A binder for this site on the Nudix hydrolase domain-containing protein from Coriobacteriia had to engage a surface rich in carboxylates and poor in large hydrophobic side chains. Acidic groups are costly to take out of water unless they receive a hydrogen bond or a countercharge, while the nonpolar surface available here came largely from alanine, proline, valine and the carbon stems of polar residues. All structures and outcomes below were computed, so the binding effects, however plausible, remain unmeasured predictions.

Target sequence: MSEGLDMIRGALAPDARLHERVVRADPEWQGKIFSVEHLRVELSDGSLDWREVVRHHGGAGVVAVRDGRVCLVRQYRVALGRMTLEIPAGKVDPGEPRDECAARELTEETGLVAERLELLTESYGAPGFTDEHTSVYFAHGLSQGDAAPDEGEFVDVLWVPVDDAVRAIRLGLIDDAKTVEGILAAKAYGML

Starting minibinder, 64 residues: SELAGLYSRFIFSAFRRGRINAETYREARKAWREWAEGDPDDEESRRAFERRLLAIFEKEEAER

Modelled complex:
Amino acid sequence: MSEGLDMIRGALAPDARLHERVVRADPEWQGKIFSVEHLRVELSDGSLDWREVVRHHGGAGVVAVRDGRVCLVRQYRVALGRMTLEIPAGKVDPGEPRDECAARELTEETGLVAERLELLTESYGAPGFTDEHTSVYFAHGLSQGDAAPDEGEFVDVLWVPVDDAVRAIRLGLIDDAKTVEGILAAKAYGML
Amino acid sequence: SELAGLYSRFIFSAFRRGRINAETYREARKAWREWAEGDPDDEESRRAFERRLLAIFEKEEAER
Repeated sequence: MSEGLDMIRGALAPDARLHERVVRADPEWQGKIFSVEHLRVELSDGSLDWREVVRHHGGAGVVAVRDGRVCLVRQYRVALGRMTLEIPAGKVDPGEPRDECAARELTEETGLVAERLELLTESYGAPGFTDEHTSVYFAHGLSQGDAAPDEGEFVDVLWVPVDDAVRAIRLGLIDDAKTVEGILAAKAYGML
Repeated sequence: SELAGLYSRFIFSAFRRGRINAETYREARKAWREWAEGDPDDEESRRAFERRLLAIFEKEEAER
């Protein structure tokens, strides 16, 4: 492994000049999906400041490919006020390993069953204000069973040629973060 | 809780293996989520969930 990887590891080492010590966390909101805190932090010069943080347990998603096509679900996202195309994914349940979450969400939303899941990426979507992160897996050994979407969840499965999905990312038509990163990571790793 | 995770996996396995249908799975998942997001460490809450889960599975069997 290269000089570049050593540089990256060095850059990630703790640095007291940049550290922020949490001295108090004030709960501001407790929702069904996330909570909001104000953190009182002590900076390296001893001064105090505030940080707004959203706490979220995160999720897992799956890149599933069959016959040169990637499995996407059509979903309305009220936060965006529009439709999206996304890989199957969902929130981690209490005590649930992320790969089991990914397998469960794949089956619930699409009926697909994977014999094995391989980790592609883990990413924090917006670390400037949230600890939410998503683990994205690649599915191996797909077979078809019955779907069971959650109550109130309306999901529509679409199989898109892989090359068109990649082009759609470049064109800005596919813009969900976990979907962009999952498809592009799988391509970069030679798995598509 | 560890026990909540075990039940989640049990319910999903039953669905994946075809032992319960999609509607029964959805009902079981809803019951599980309500318990897991409430007070899963309370023994009475757990027993109530377990009775509800059994009733859900038995309902499908009776509808054959």

In the binder's first helix, Arg9 paired with target Glu100, Phe12 rested on Arg104 and Thr107, Phe15 on Asp146 and Ala148, and Arg16 on Val113. From the second helix, Tyr25 hydrogen-bonded to target Glu108, Arg29 paired with Asp93 and Glu108, and Trp32 covered Asp93 and Pro94. Each candidate carried several binder swaps and was compared with the reference, the best design up to that point.

## Candidate 1: positions 12, 15 and 16

Introduced together, p.Phe12Leu, p.Phe15Leu and p.Arg16Lys impaired predicted binding. The variant could not be placed reliably on the target. Leucine offers less flat surface than phenylalanine, which may have mattered against target Arg104, Thr107 and Ala148, although the loss of arginine beside Val113 could also have contributed.

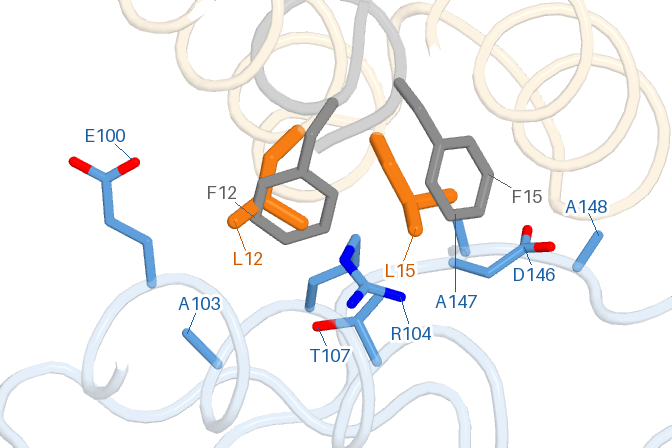
Binder swaps p.Phe12Leu and p.Phe15Leu near target Arg104, Thr107, Asp146 and Ala148, with old side chains gray, new ones orange and target residues blue. Only one of the repeated predictions is pictured each time, with dashes for its possible hydrogen bonds; the text goes by what most predictions agree on, which may be fewer bonds.

## Candidate 2: positions 12 and 16

The p.Phe12Tyr, p.Arg16Met variant's modelled grip was looser than before. Its binding geometry was uncertain. Tyrosine kept the ring that had lain on target Arg104 and Thr107 but added a hydroxyl needing a partner, while methionine removed the charge from the residue touching Val113. Either change might have been responsible.

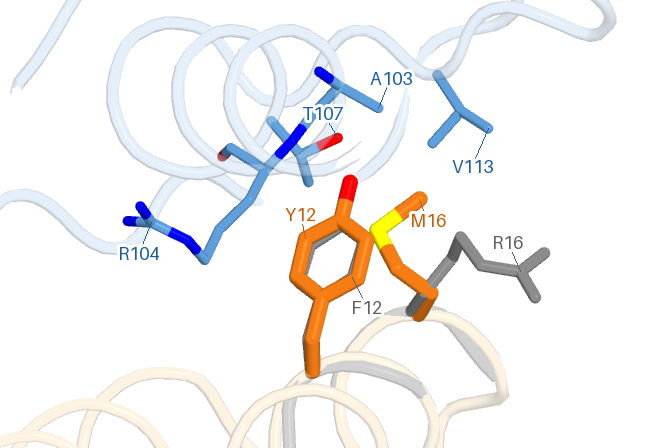
Swaps p.Phe12Tyr and p.Arg16Met, overlaid on the reference pose, with target Arg104, Thr107 and Val113.

## Candidate 3: positions 9 and 15

According to the model, p.Arg9Val with p.Phe15Gln probably lowered affinity. No dependable complex emerged. Valine could not reproduce the salt bridge to target Glu100, and glutamine put a flexible amide where a ring had covered Asp146 and Ala148.

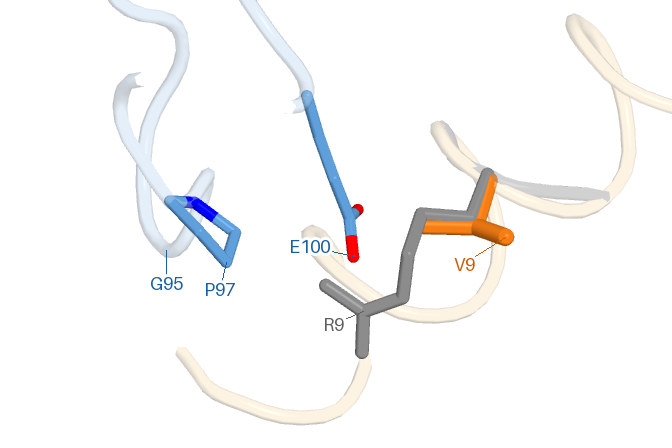
Swap p.Arg9Val, overlaid on the reference pose, with target Gly95, Pro97 and Glu100.

## Candidate 4: positions 9 and 12

The p.Arg9Ile, p.Phe12Ile variant looked, in prediction, like a worse binder than the reference. Its position on the target was unresolved. Isoleucine offered no countercharge to target Glu100 and no aromatic face to Arg104; its β-branching also suits a helix less well than arginine does. The starting design remained the reference.

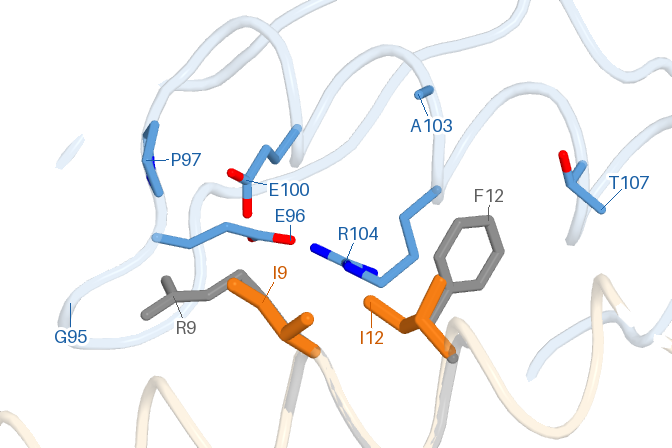
Swaps p.Arg9Ile and p.Phe12Ile, overlaid on the reference pose, with target Glu100, Arg104 and Thr107.

## Candidate 5: positions 8, 32 and 37

For the binder carrying p.Ser8Asn, p.Trp32Phe and p.Glu37Tyr, computed association was strongly favored over the reference. Ser8 had only grazed target Asp93 and Glu96, whereas Asn8 hydrogen-bonded to both. Glu37 had made no stable contact; Tyr37 lay against Asp93 and Pro94 and hydrogen-bonded to Asp93 and the Val92 backbone. The smaller Phe32 kept Asp93 but released Pro94.

Elsewhere, binder Ala4 and Ala36 settled onto target Pro94 and Phe12 reached Ala103, although Arg9 lost its packing against Glu100. Supplying neutral donors to an acidic loop while removing a negative charge plausibly explained the gain, but no single swap could be credited. All three were carried into the new reference.

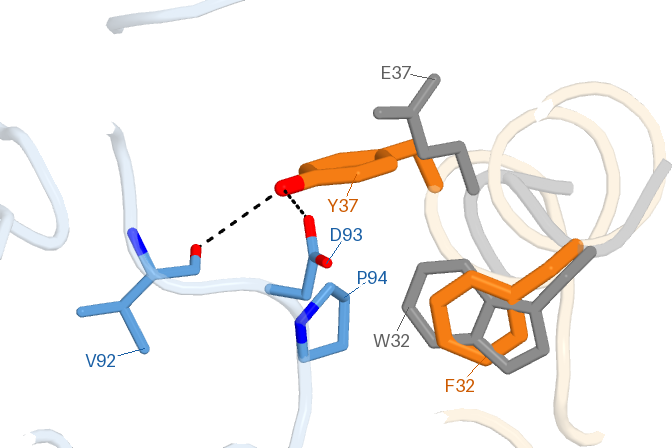
Swaps p.Glu37Tyr and p.Trp32Phe with target Val92, Asp93 and Pro94.

## Candidate 6: positions 32 and 33

When introduced into this binder, p.Phe32Leu and p.Arg33Ile severely impaired predicted binding. No trustworthy arrangement was found. Phe32 had rested on target Asp93, which Arg33 scarcely reached. Losing the ring, or a positive charge near an acidic surface, may have accounted for the decline.

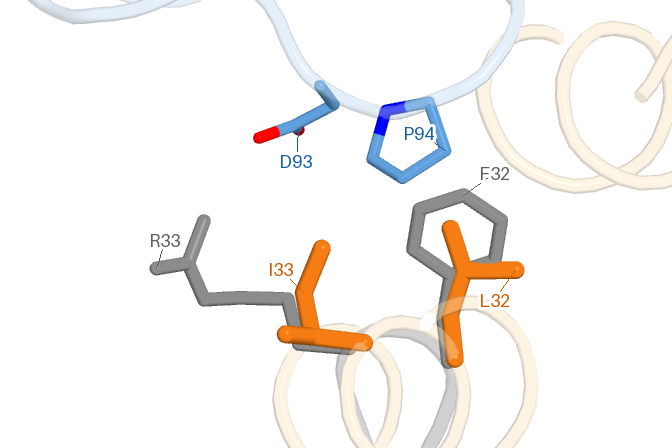
Swaps p.Arg33Ile and p.Phe32Leu with target Asp93 and Pro94.

## Candidate 7: positions 1 and 33

With p.Ser1Asn and p.Arg33Lys, the modelled grip was tighter than before. Residue 1 only brushed target Pro94 and Gly95, whichever side chain it bore. Lys33, however, exchanged arginine's marginal contact with Asp93 for a salt bridge to Asp150, in a different target loop. That bridge was the likelier source of the gain, though it was not tested alone. Both swaps were retained in the reference.

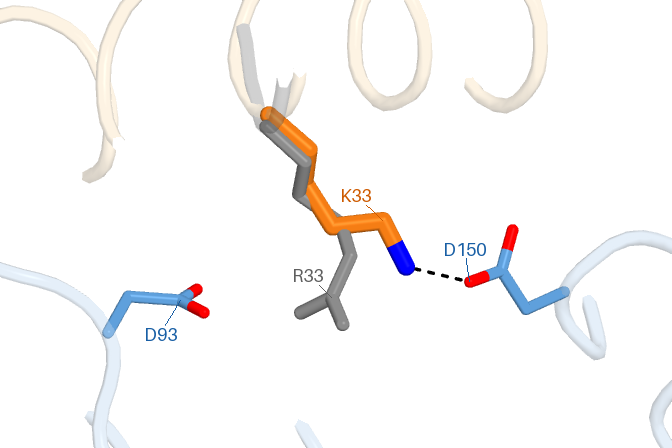
Swap p.Arg33Lys with target Asp93 and Asp150.

## Candidate 8: positions 12, 22 and 29

The combination of p.Phe12Met, p.Ala22Leu and p.Arg29Asn probably lowered affinity greatly, according to the model. The variant had no well-defined placement. Asparagine was too short and lacked the charge to replace Arg29 between target Asp93 and Glu108. Methionine removed the ring over Ala103, Arg104 and Thr107, and leucine added bulk where Ala22 had lightly touched Ala147 and Ala148.

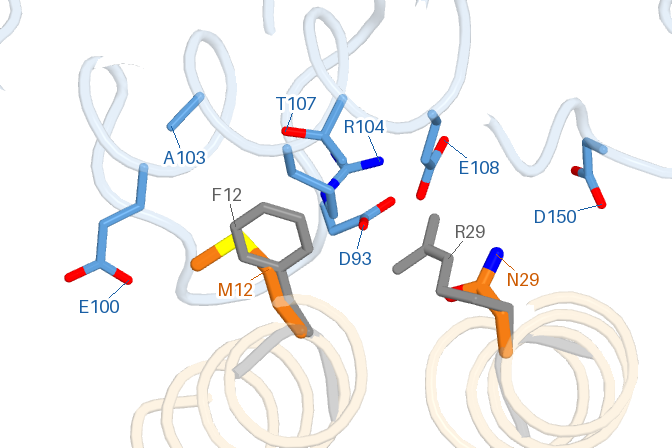
Swaps p.Arg29Asn and p.Phe12Met, overlaid on the reference pose, with target Asp93, Arg104, Thr107 and Glu108.

## Candidate 9: positions 25 and 33

The p.Tyr25Gln, p.Lys33Val variant was predicted to be a far worse binder than the reference. It could not be positioned with confidence. Tyr25 had both hydrogen-bonded to target Glu108 and packed against Glu108 and Ala148; glutamine can donate a hydrogen bond but lacks that reach and broad face. Valine also ruled out the Asp150 salt bridge.

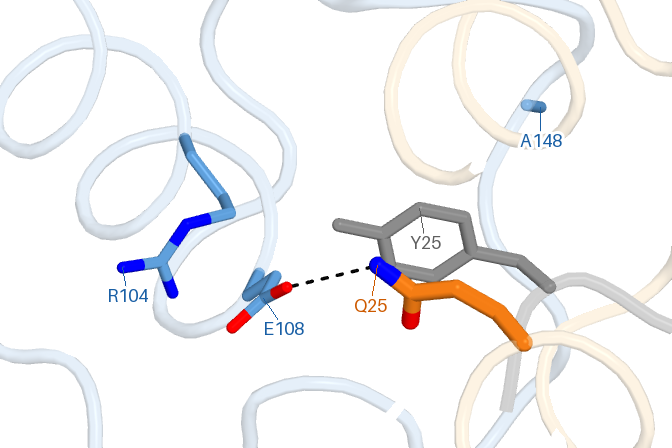
Swap p.Tyr25Gln with target Arg104, Glu108 and Ala148.

## Candidate 10: positions 15 and 32

For the binder carrying p.Phe15Arg and p.Phe32Met, computed association was strongly disfavored. Arg15 left target Asp146 and Ala148 to lie on Ala147 and pair with Glu153, while Met32 barely reached Asp93. Binder Ala22 gained contact with Asp150, but Lys33 lost its bridge to that residue, Phe12 lost Ala103, and Tyr25 lost Ala148. The new salt bridge evidently did not compensate for the wider disturbance.

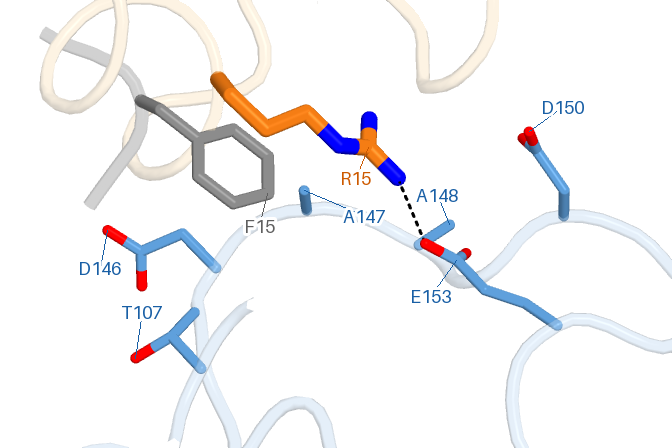
Swap p.Phe15Arg with target Asp146, Ala147, Ala148 and Glu153.

## Candidate 11: positions 25 and 36

Introducing p.Tyr25Leu and p.Ala36Ser sharply impaired predicted binding. The geometry of the complex was left in doubt. Leucine could not hydrogen-bond to target Glu108, and serine placed a hydroxyl where a methyl group had met Pro94. Together with candidate 9, this suggested that position 25 needed both a ring and a donor, although each test included another swap.

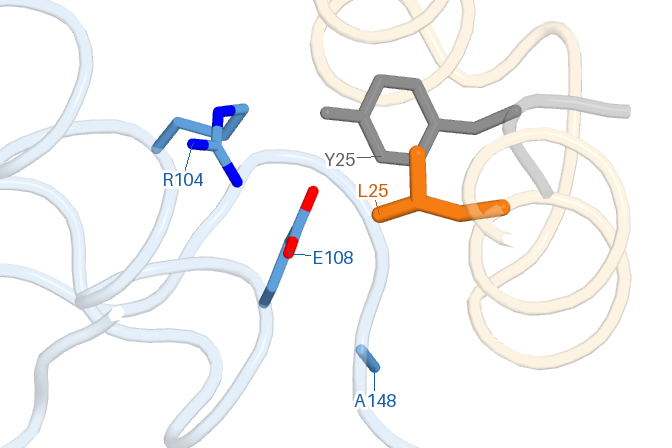
Swap p.Tyr25Leu with target Arg104, Glu108 and Ala148.

## Candidate 12: positions 8, 15 and 37

The modelled grip of the p.Asn8Glu, p.Phe15Ile, p.Tyr37Lys variant was much looser than before. No credible binding mode was obtained. Glutamate replaced a hydrogen-bonding partner of target Asp93 with a like charge, presumably a repulsive one. Lysine could complement the acidic loop but not mimic the ring on Pro94, and isoleucine removed the aromatic cover from Asp146 and Ala148.

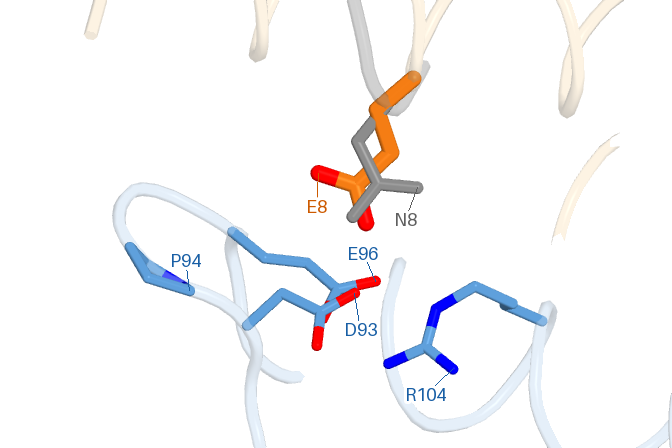
Swap p.Asn8Glu with target Asp93, Pro94, Glu96 and Arg104.

## Candidate 13: positions 16, 29 and 37

By the model's estimate, p.Arg16Ile, p.Arg29Met and p.Tyr37His probably reduced affinity by a wide margin. Ile16 lost target Val113 and only skimmed Thr107. Met29 gave up the salt bridges to Asp93 and Glu108, and relief from the nearby positive charge of Arg104 apparently did not make up for this. His37 kept the Asp93 hydrogen bond and Pro94 packing but missed the Val92 backbone. Binder Phe15 also left Asp146 and Ala148, Phe12 left Ala103, and Lys33 came close to the like-charged Arg104.

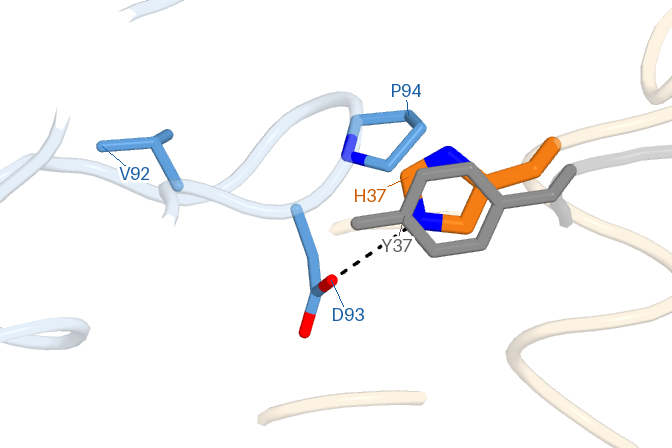
Swap p.Tyr37His with target Val92, Asp93 and Pro94.

## Candidate 14: positions 4, 15 and 29

The p.Ala4Ile, p.Phe15Leu, p.Arg29Glu variant looked like a much poorer binder in the prediction. It had no reliable orientation. Glutamate might have complemented target Arg104, but it would have faced Asp93 and Glu108, the acids that Arg29 had bridged. Isoleucine may also have crowded Pro94, and leucine again replaced the ring beside Ala148.

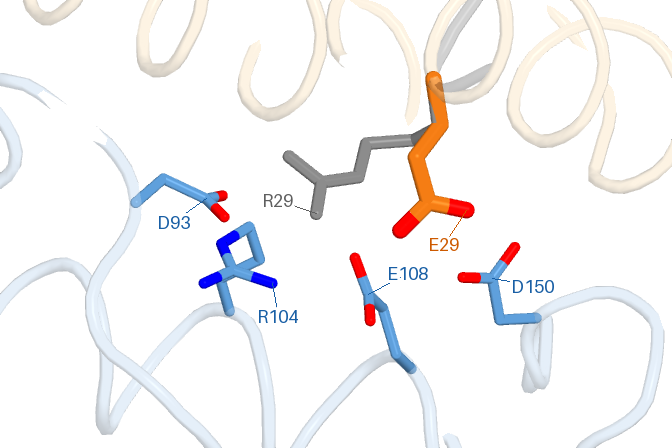
Swap p.Arg29Glu, overlaid on the reference pose, with target Asp93, Arg104 and Glu108.

## Candidate 15: positions 4, 33 and 37

With p.Ala4Val, p.Lys33Arg and p.Tyr37Phe, computed association was heavily disfavored relative to the reference. Phe37 still lay on target Pro94 but, lacking a hydroxyl, lost the hydrogen bonds to Val92 and Asp93. Arg33 paired with Asp93 instead of Asp150, and Val4, though larger than alanine, barely met Pro94. Binder Phe15 gained Ala147 while Phe12 lost Ala103. Chemically conservative swaps had thus removed quite specific interactions.

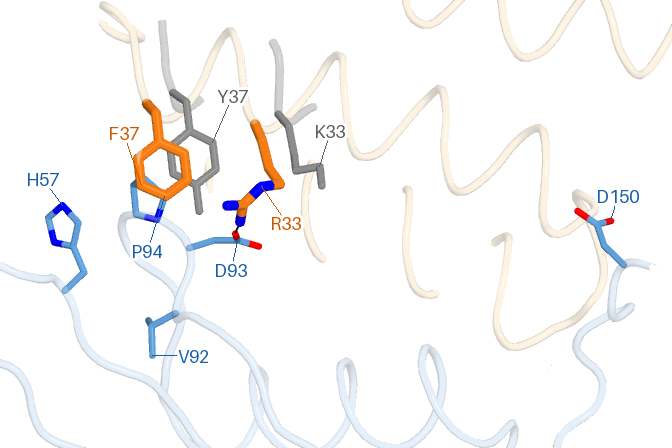
Swaps p.Tyr37Phe and p.Lys33Arg with target Val92, Asp93, Pro94 and Asp150.

## Candidate 16: positions 29, 32 and 37

Together, p.Arg29Lys, p.Phe32Asp and p.Tyr37Thr greatly impaired predicted binding. The mode of contact could not be established. Lysine preserved the charge but not the forked guanidinium suited to spanning target Asp93 and Glu108. Aspartate put a negative charge where a ring had met Asp93, and threonine was probably too short to take over from tyrosine.

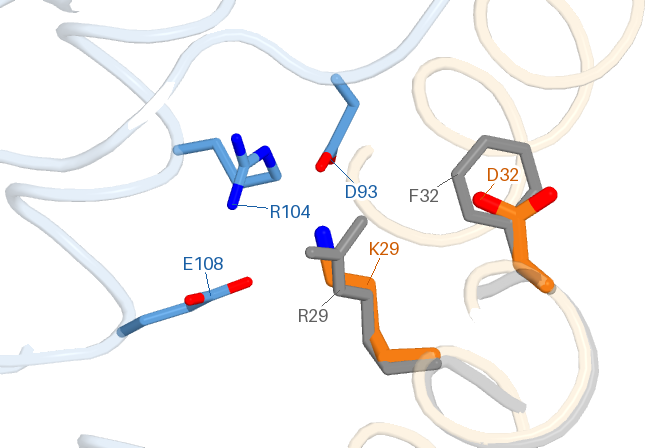
Swaps p.Arg29Lys and p.Phe32Asp, overlaid on the reference pose, with target Asp93, Arg104 and Glu108.

## Requirements of the site

Candidate 7 was the best design overall, with a confidently modelled interface and far better predicted binding than the start. It carried p.Ser1Asn, p.Ser8Asn, p.Trp32Phe, p.Arg33Lys and p.Glu37Tyr.

Its sequence: NELAGLYNRFIFSAFRRGRINAETYREARKAFKEWAYGDPDDEESRRAFERRLLAIFEKEEAER

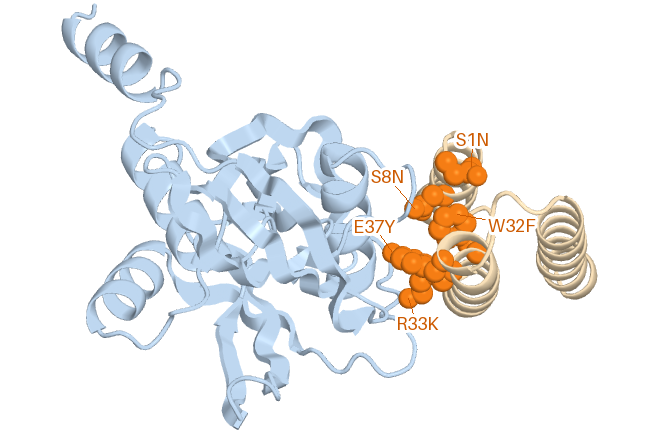
The final complex, with the target pale blue, the binder pale orange and side chains that differ from the start as orange spheres.

Because swaps were always made in groups, preferences at individual positions remained inferences. Around target Asp93 and Pro94, the predictions favored neutral donors and close packing: binder Asn8 and Tyr37 for hydrogen bonds, Phe32 against Asp93, and small alanines at 4 and 36 against the proline. They favored well-placed cations, with Arg9 at target Glu100, Arg29 between Asp93 and Glu108, and Lys33 at Asp150. Binder Phe12 covered Ala103, Arg104 and Thr107, Phe15 covered Asp146 and Ala148, Arg16 lay on Val113, and Tyr25 gave Glu108 both a ring and a hydroxyl.

The predictions disfavored designs that placed acids near Asp93, traded these rings for aliphatic or flexible polar side chains, removed the tyrosine hydroxyls, or treated lysine and arginine as interchangeable.